# Nanobody edits against a Corynebacterium exported protein

A glutamine stood out among the leucines, valines and aromatic rings of this largely helical site on an exported protein from Corynebacterium. All structures and binding effects here were computed rather than measured, so they may be mistaken.

Target: MGSVPSLRPAHQHDAAMVLALTLGAGFRASEVAHATGPFDPAQGLVTASGFRDLAPRQVPIAQVVLGQMSAFLEPVPAGRTLIRPARVATTTRLVGRFVARAWPEPPNLRRLRSSWIVGALSTGIDPSCLSDLAGTCDLTPYAAWARIPATQVADPRLIVPGTPGVWEVRYA

Starting nanobody: QLQLVESGGGLVQAGGSMRLSCAASGSSIDFRMGWHRQAPGKQRELVAAILFGFTDYDDSVKGRFTISRDNTKNTVYLQMNSLKVEDTAVYYCAREYFFFTPEYYWGQGTQVTVSS

Predicted structure:
């Protein structure tokens, strides 16, 4: 099985979008399957459709991931899923099947989301801001991986909020 | 602890080929891996990067260099063809640790010298 770039262009878009949404924006697998346009690769802004009781949230794709994937990403019109936008509907099961076939060693989407959360925590981002971006009320399970005391993650006043470098220098 | 060890460098005639290897230990190479180079008196620059099969190349090496990865050997390769004198540099394997703040783990480097 060849590399992901050897796939047809539509499949390359889907593979790049899986990485952009998980490693680049922290989406859960169900959020990957249900995310819809509009999407503009130049802006790199995506909306998670809400998980359980959580409201939809807008997340910028991490620029290192976006920069590497942008040549393979196509614009997606409003109302179409970001994965397989030519299809009427996309399910978590269909995304899982695609991922299993697109890579010789498929990425673990939960691990990619965790890597995004841990990476963001390690930059000193305000935990309440990260909770909103990640769509979770509890970042404590990730604190040990980020080498941040759980008390600092649970109390955002202990972390300097709004450091411009968290999101401004991530790709400088 | 991640360690990166480059090999495969040396002296080669212009127009020749060379393959660099970067063996990783202590961690997987699933995240973005790259080759950078630094000529004497110049800043280190990205040559090629790979992330889950997606590749990116500096314009000066497109079509001549190919980055690849073998996960069973935890090794990243740089195949360099049609070498030019201006490709002479120390080549470093690197892993970007965090996507939000560029932090690199560097290997020790391997010298590539292209003679005319």
């Amino acid at each position: 099985m060849g590399s992901v770039p050897s796939l047809r262009p539509a499949h390359q878009h889907d593979a790049a979008m899986v990485l952009a949404l998980t490693l680049g924006a922290g989406f859960r697998a169900s959020e990957v399957a249900h995310a819809t346009g509009p999407f503009d690769p130049a802006q790199g802004l995506v909306t998670a459709s809400g998980f359980r009781d959580l409201a939809p949230r807008q997340v910028p794709i991490a620029q290192v991931v976006l920069g590497q994937m942008s040549a393979f990403l196509e614009p997606v019109p409003a109302g179409r899923t970001l994965i397989r936008p030519a299809r009427v509907a996309t399910t978590t099961r269909l995304v899982g099947r695609f991922v299993a076939r697109a890579w010789p060693e498929p990425p673990n989407l939960r691990r990619l989301r965790s890597s995004w959360i841990v990476g963001a925590l390690s930059t000193g981002i305000d935990p309440s801001c990260l909770s909103d971006l990640a769509g979770t009320c509890d970042l404590t399970p990730y604190a040990a991986w980020a080498r941040i005391p759980a008390t600092q993650v649970a109390d955002p006043r202990l972390i300097v909020p709004g450091t411009p470098g968290v999101w401004e220098v991530r790709y400088a | 602890q991640l360690q990166l060890v480059e090999s495969g460098g040396g002296l080669v005639q212009a127009g020749g080929s060379m393959r660099l290897s970067c063996a990783a230990s202590g961690s997987s190479i699933d995240f973005r891996m790259g080759w950078h180079r630094q000529a004497p008196g110049k800043q280190r620059e990205l040559v090629a990067a790979i992330l889950f099969g997606f590749t990116d190349y500096d314009d000066s090496v497109k079509g001549r260099f190919t980055i690849s990865r073998d996960n069973t050997k935890n090794t990243v390769y740089l195949q360099m063809n049609s070498l030019k004198v201006e490709d002479t540099a120390v080549y470093y394997c690197a892993r970007e640790y965090f996507f939000f703040t560029p932090e690199y783990y560097w290997g020790q480097g391997t010298q590539v010298t292209v003679s005319s």

Residues were numbered sequentially along each chain, without an antibody scheme. The glutamine, target Gln68, began hydrogen-bonded to binder Arg32 and the backbone of binder Phe54, while phenylalanines from all three CDR loops covered the surface around it. Each trial was compared with the working design, the best up to that point.

1. Changing binder Phe54 to Val and Thr55 to Leu, in CDR2, made predicted binding far weaker. Phe54 had nestled among target Val4, Ala15, Ala16, Leu19, Met69 and Phe72, whereas Thr55 only grazed Gln68. The variant could not be placed reliably. Losing the large ring was the likelier cause, though the edits were not separated.

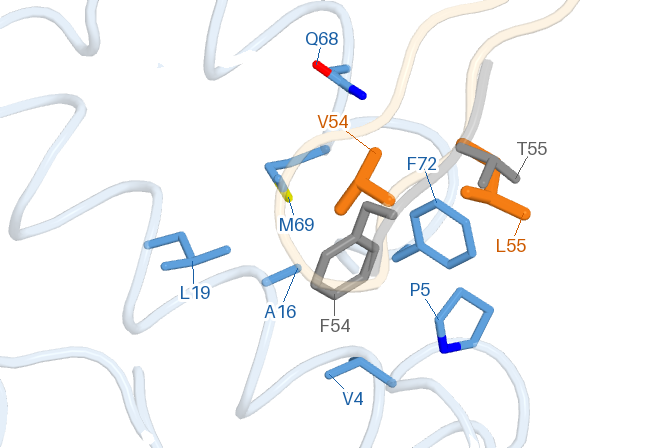
Phe54 to Val and Thr55 to Leu near target Leu19, Gln68 and Phe72, with old side chains gray, new ones orange and target residues blue. Each close-up shows one of several predicted models, with close polar atoms joined by dashes; the description keeps to bonds found in a majority of the models.

2. Arg32 to Thr, in CDR1, scored below the working design. Arginine had lain against target Val64 and hydrogen-bonded to Gln68. Threonine may have offered too little reach or nonpolar surface, but its placement was uncertain.

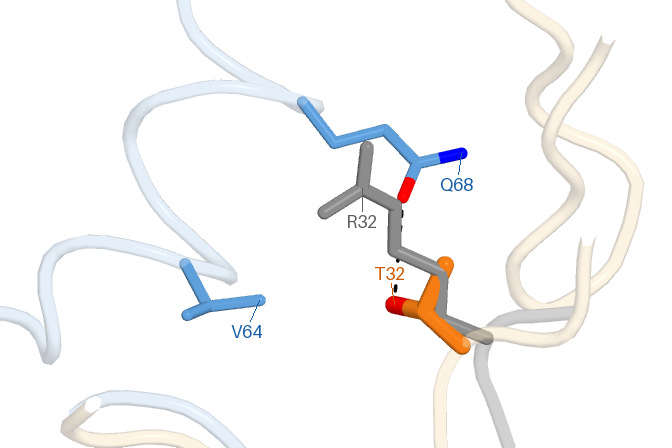
Arg32 to Thr beside target Val64 and Gln68.

3. Ser28 to Asn and Asp30 to Glu in CDR1, with Phe52 to Tyr and Phe54 to Leu in CDR2, were computed to be unfavorable. Ser28 had lacked a steady partner, Asp30 had formed a salt bridge with target Arg111, and both rings had occupied hydrophobic patches around Leu19. No dependable structure emerged, and no single edit could be blamed.

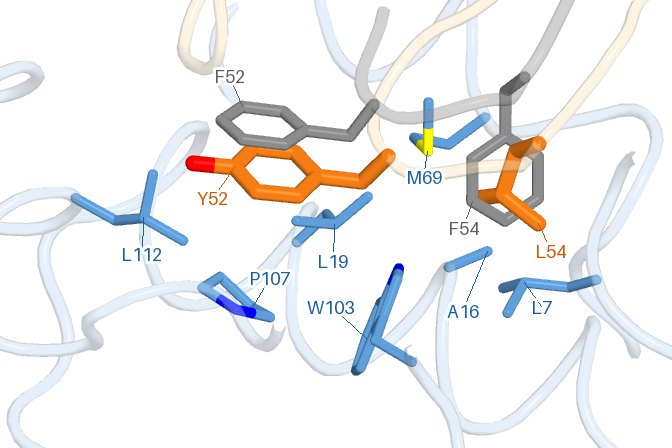
Phe54 to Leu and Phe52 to Tyr near target Leu19, Met69 and Trp103.

4. Asp30 to Ser with Arg32 to Ala was predicted to weaken binding greatly. These CDR1 edits removed the charge paired with target Arg111 and the long side chain reaching Val64 and Gln68. The small replacements probably could not compensate, although the new arrangement stayed unresolved.

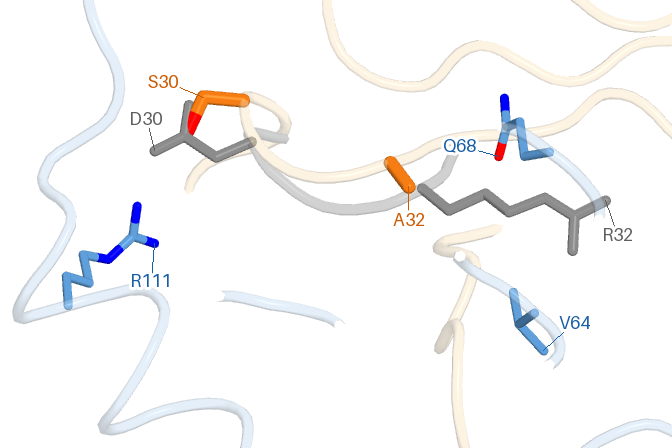
Arg32 to Ala and Asp30 to Ser near target Val64, Gln68 and Arg111.

5. Phe99 to Met, in CDR3, left predicted binding about the same and was not kept. Methionine retained the contacts with target Leu23 and Val65 but lost Val64. In this pose, a flexible hydrophobic chain apparently served about as well as a ring.

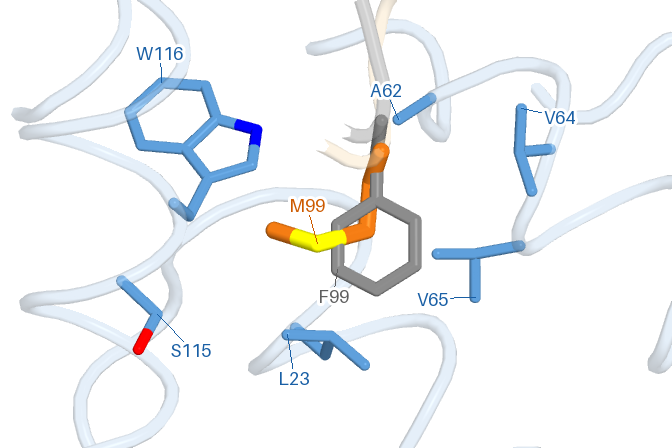
Phe99 to Met among target Leu23, Val64 and Val65.

6. Asp56 to Asn, in CDR2, was predicted to strengthen binding and was carried forward. Aspartate had brushed target Gln68; asparagine lightly touched Gly67 as well, and binder Ala49 gained a backbone hydrogen bond to Gln68. A neutral amide may have let the loop settle better than a carboxylate did.

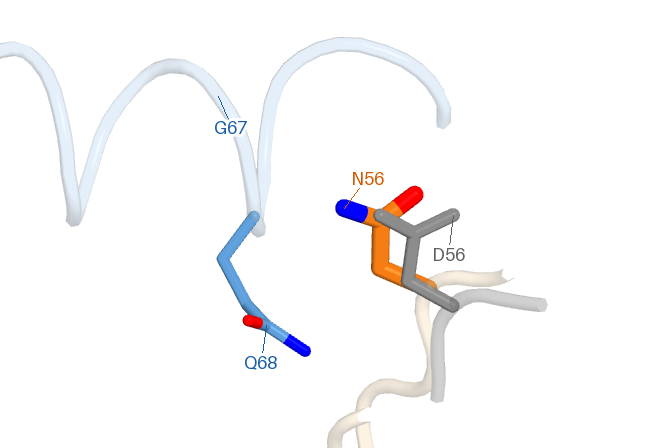
Asp56 to Asn beside target Gly67 and Gln68.

7. Phe54 to Leu, on its own, scored far below the working design. The model gave no trustworthy placement for the variant. Since leucine was also hydrophobic, the patch around target Leu19, Met69 and Phe72 seemed to need the size and flat shape of the ring, consistent with trial 1.

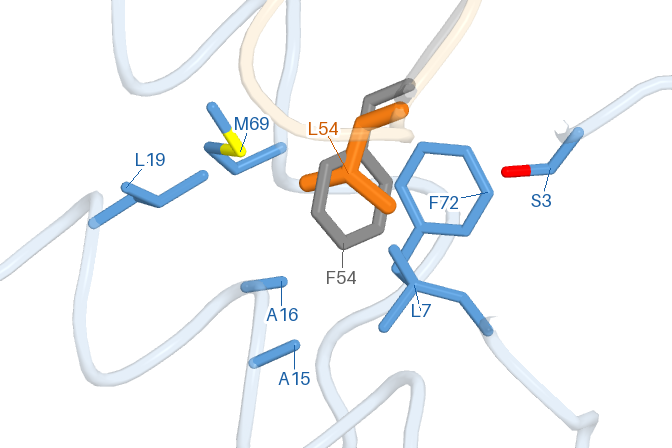
Phe54 to Leu among target Ala16, Leu19, Met69 and Phe72.

8. With Phe100 to Tyr in CDR3, predicted binding was weaker. Phenylalanine had contacted target Ala62, Trp116, Gly119, Thr123 and Gly165. In a shifted pose, tyrosine kept Ala62, met Val166 and Trp167, and hydrogen-bonded to the backbone of Pro60. The new bond apparently did not repay the lost packing.

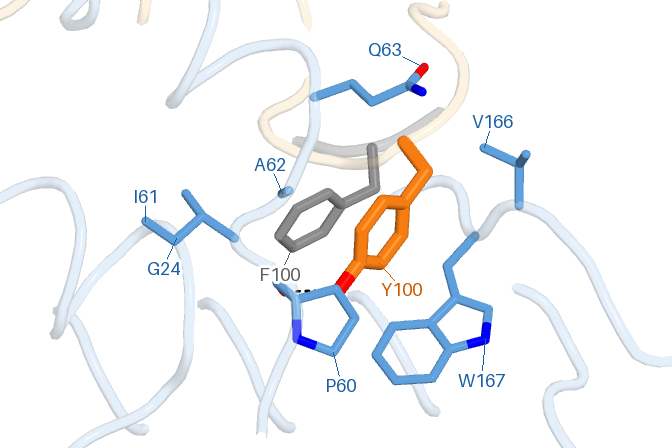
Phe100 to Tyr near target Pro60, Ala62, Val166 and Trp167.

9. Arg32 to Ile in CDR1, together with Tyr97 to Asn, Phe100 to Leu and Thr101 to Ser in CDR3, was computed to be favorable, and all four edits were kept. Isoleucine held on to target Val64 and rested against Gln68 instead of hydrogen-bonding to it. As the binder moved, Leu100 left the Trp116 patch for target Tyr171, and binder Ala49 lost its bond to Gln68. Position 97 had no steady contact before or after, and position 101 lost a faint one with target Arg170. The gain could not be assigned to any one edit.

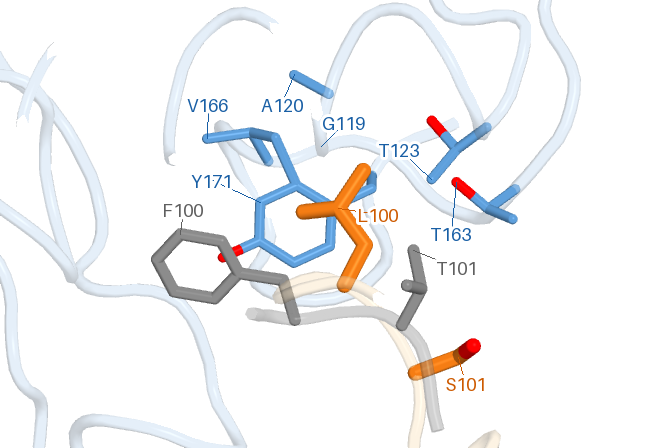
Phe100 to Leu and Thr101 to Ser near target Gly119, Thr123 and Tyr171.

10. Glu96 to Pro and Phe99 to Tyr, in CDR3, scored above the working design and became part of it. Phe99 had by then moved onto target Ala62, Trp116, Gly119 and Ala120. With another pose shift, tyrosine stayed on that patch, added Thr123 and hydrogen-bonded to Trp116. Proline contacted target Val64 as glutamate had, while removing a charge and perhaps stiffening the loop. Either edit could have helped.

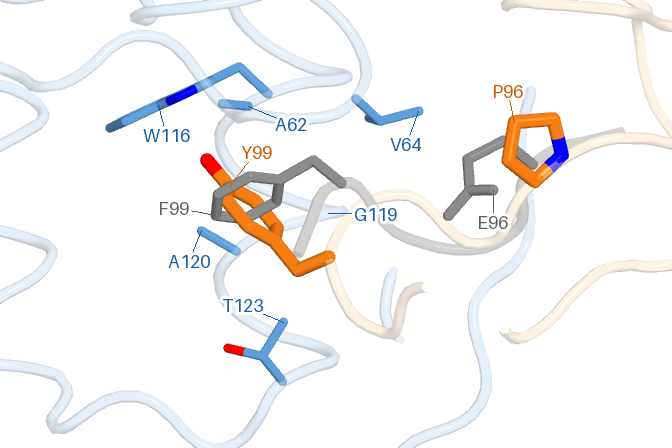
Phe99 to Tyr and Glu96 to Pro near target Val64, Trp116 and Thr123.

11. Phe31 to Ile, Asn56 to Leu, Arg95 to Lys and Pro96 to Thr, spanning all three loops, made predicted binding much weaker. Phe31 had covered target Leu23, Val64 and Val65, Pro96 had met Val64, and Arg95 had no steady partner. Asn56 had come to hydrogen-bond with the backbone and side chain of Gln68, which a leucine side chain could not do. Without a reliable structure, the causes stayed entangled.

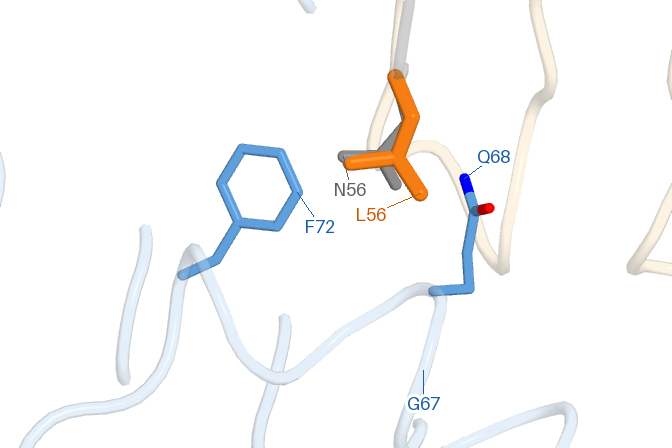
Asn56 to Leu near target Gly67, Gln68 and Phe72.

12. Phe52 to Asn, in CDR2, was computed to be highly unfavorable. The ring had sat among target Leu19, Trp103, Pro107 and Leu112, with its backbone hydrogen-bonded to Trp103. The variant found no convincing placement, plausibly because a small polar amide could not fill that hydrophobic space.

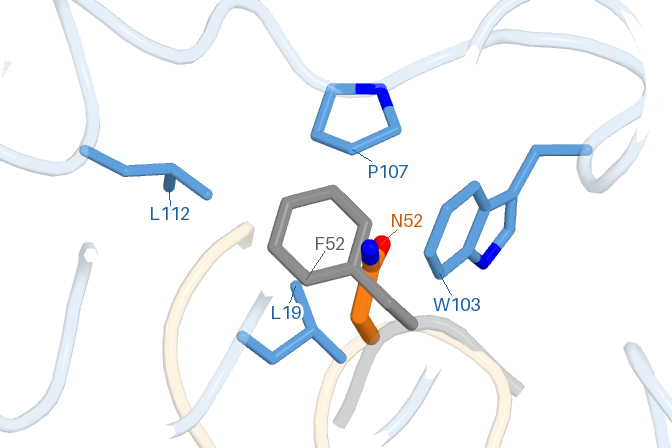
Phe52 to Asn among target Leu19, Trp103, Pro107 and Leu112.

13. Asn56 to Ser was predicted to weaken binding sharply. Serine still hydrogen-bonded to target Gln68, but no longer to its backbone. The binder shifted, separating its Phe31 and Pro96 from target Val64 and its Phe98 from Leu23. The longer amide therefore seemed to help hold the whole pose.

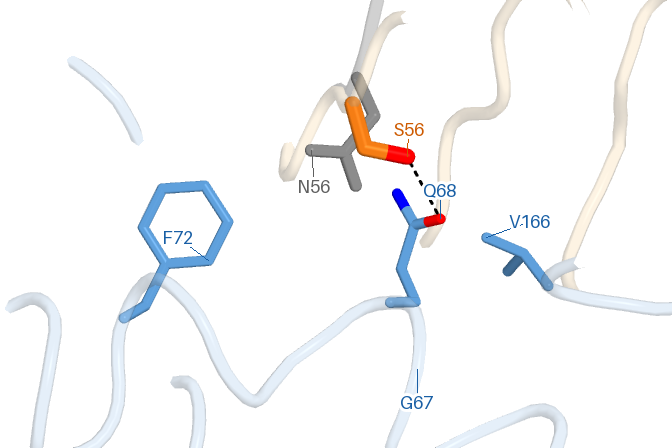
Asn56 to Ser near target Gly67, Gln68 and Phe72.

14. Leu100 to His, in CDR3, scored far below the working design. Leucine had by then only skimmed target Thr123, and the variant could not be positioned with confidence, so the contacts did not explain so large a loss.

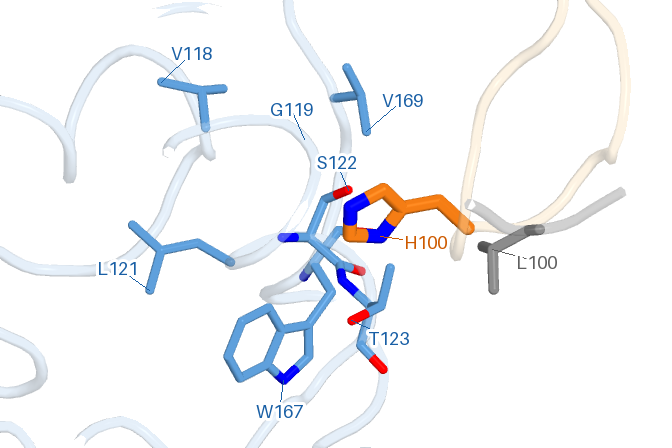
Leu100 to His near target Gly119, Ser122 and Thr123.

15. After Ala49 to Ile in CDR2 and Tyr105 to Leu in CDR3, predicted binding was far weaker. Isoleucine pressed on target Gln68, which alanine had scarcely reached; position 105 had no steady contact either way. In the altered pose, binder Leu51 gained target Met69 and Tyr99 gained Leu23 and Ser115, but Phe31 lost Val64 and Ile32 lost both Val64 and Gln68. The added bulk may have displaced CDR1, though an indirect effect from position 105 remained possible.

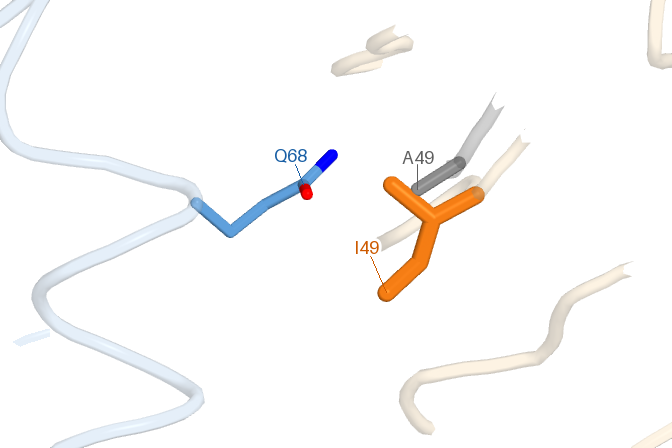
Ala49 to Ile beside target Gln68.

The best design came from trial 10 and scored far above the start, with a confidently predicted interface. It carried Arg32 to Ile, Asp56 to Asn, Glu96 to Pro, Tyr97 to Asn, Phe99 to Tyr, Phe100 to Leu and Thr101 to Ser.

Final nanobody: QLQLVESGGGLVQAGGSMRLSCAASGSSIDFIMGWHRQAPGKQRELVAAILFGFTNYDDSVKGRFTISRDNTKNTVYLQMNSLKVEDTAVYYCARPNFYLSPEYYWGQGTQVTVSS

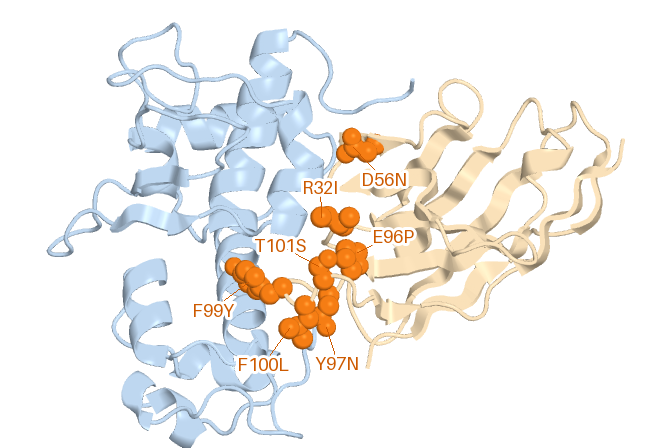
The final complex, with the target pale blue, the binder pale orange and the changed side chains as orange spheres.

The predictions favored a binder with Phe52 against target Trp103 and Leu112, Phe54 against Met69 and Phe72, and the neutral amide of Asn56 engaging both the backbone and side chain of Gln68. Hydrophobic binder residues Phe31, Ile32, Leu51, Pro96 and Phe98 covered the surface around target Leu23 and Val64, while Tyr99 combined packing with a hydrogen bond to Trp116, although their individual contributions were not isolated. The predictions went against smaller side chains at binder positions 52 and 54, serine or aspartate at 56, threonine at 32, tyrosine or histidine at 100 and, less certainly, extra bulk at 49.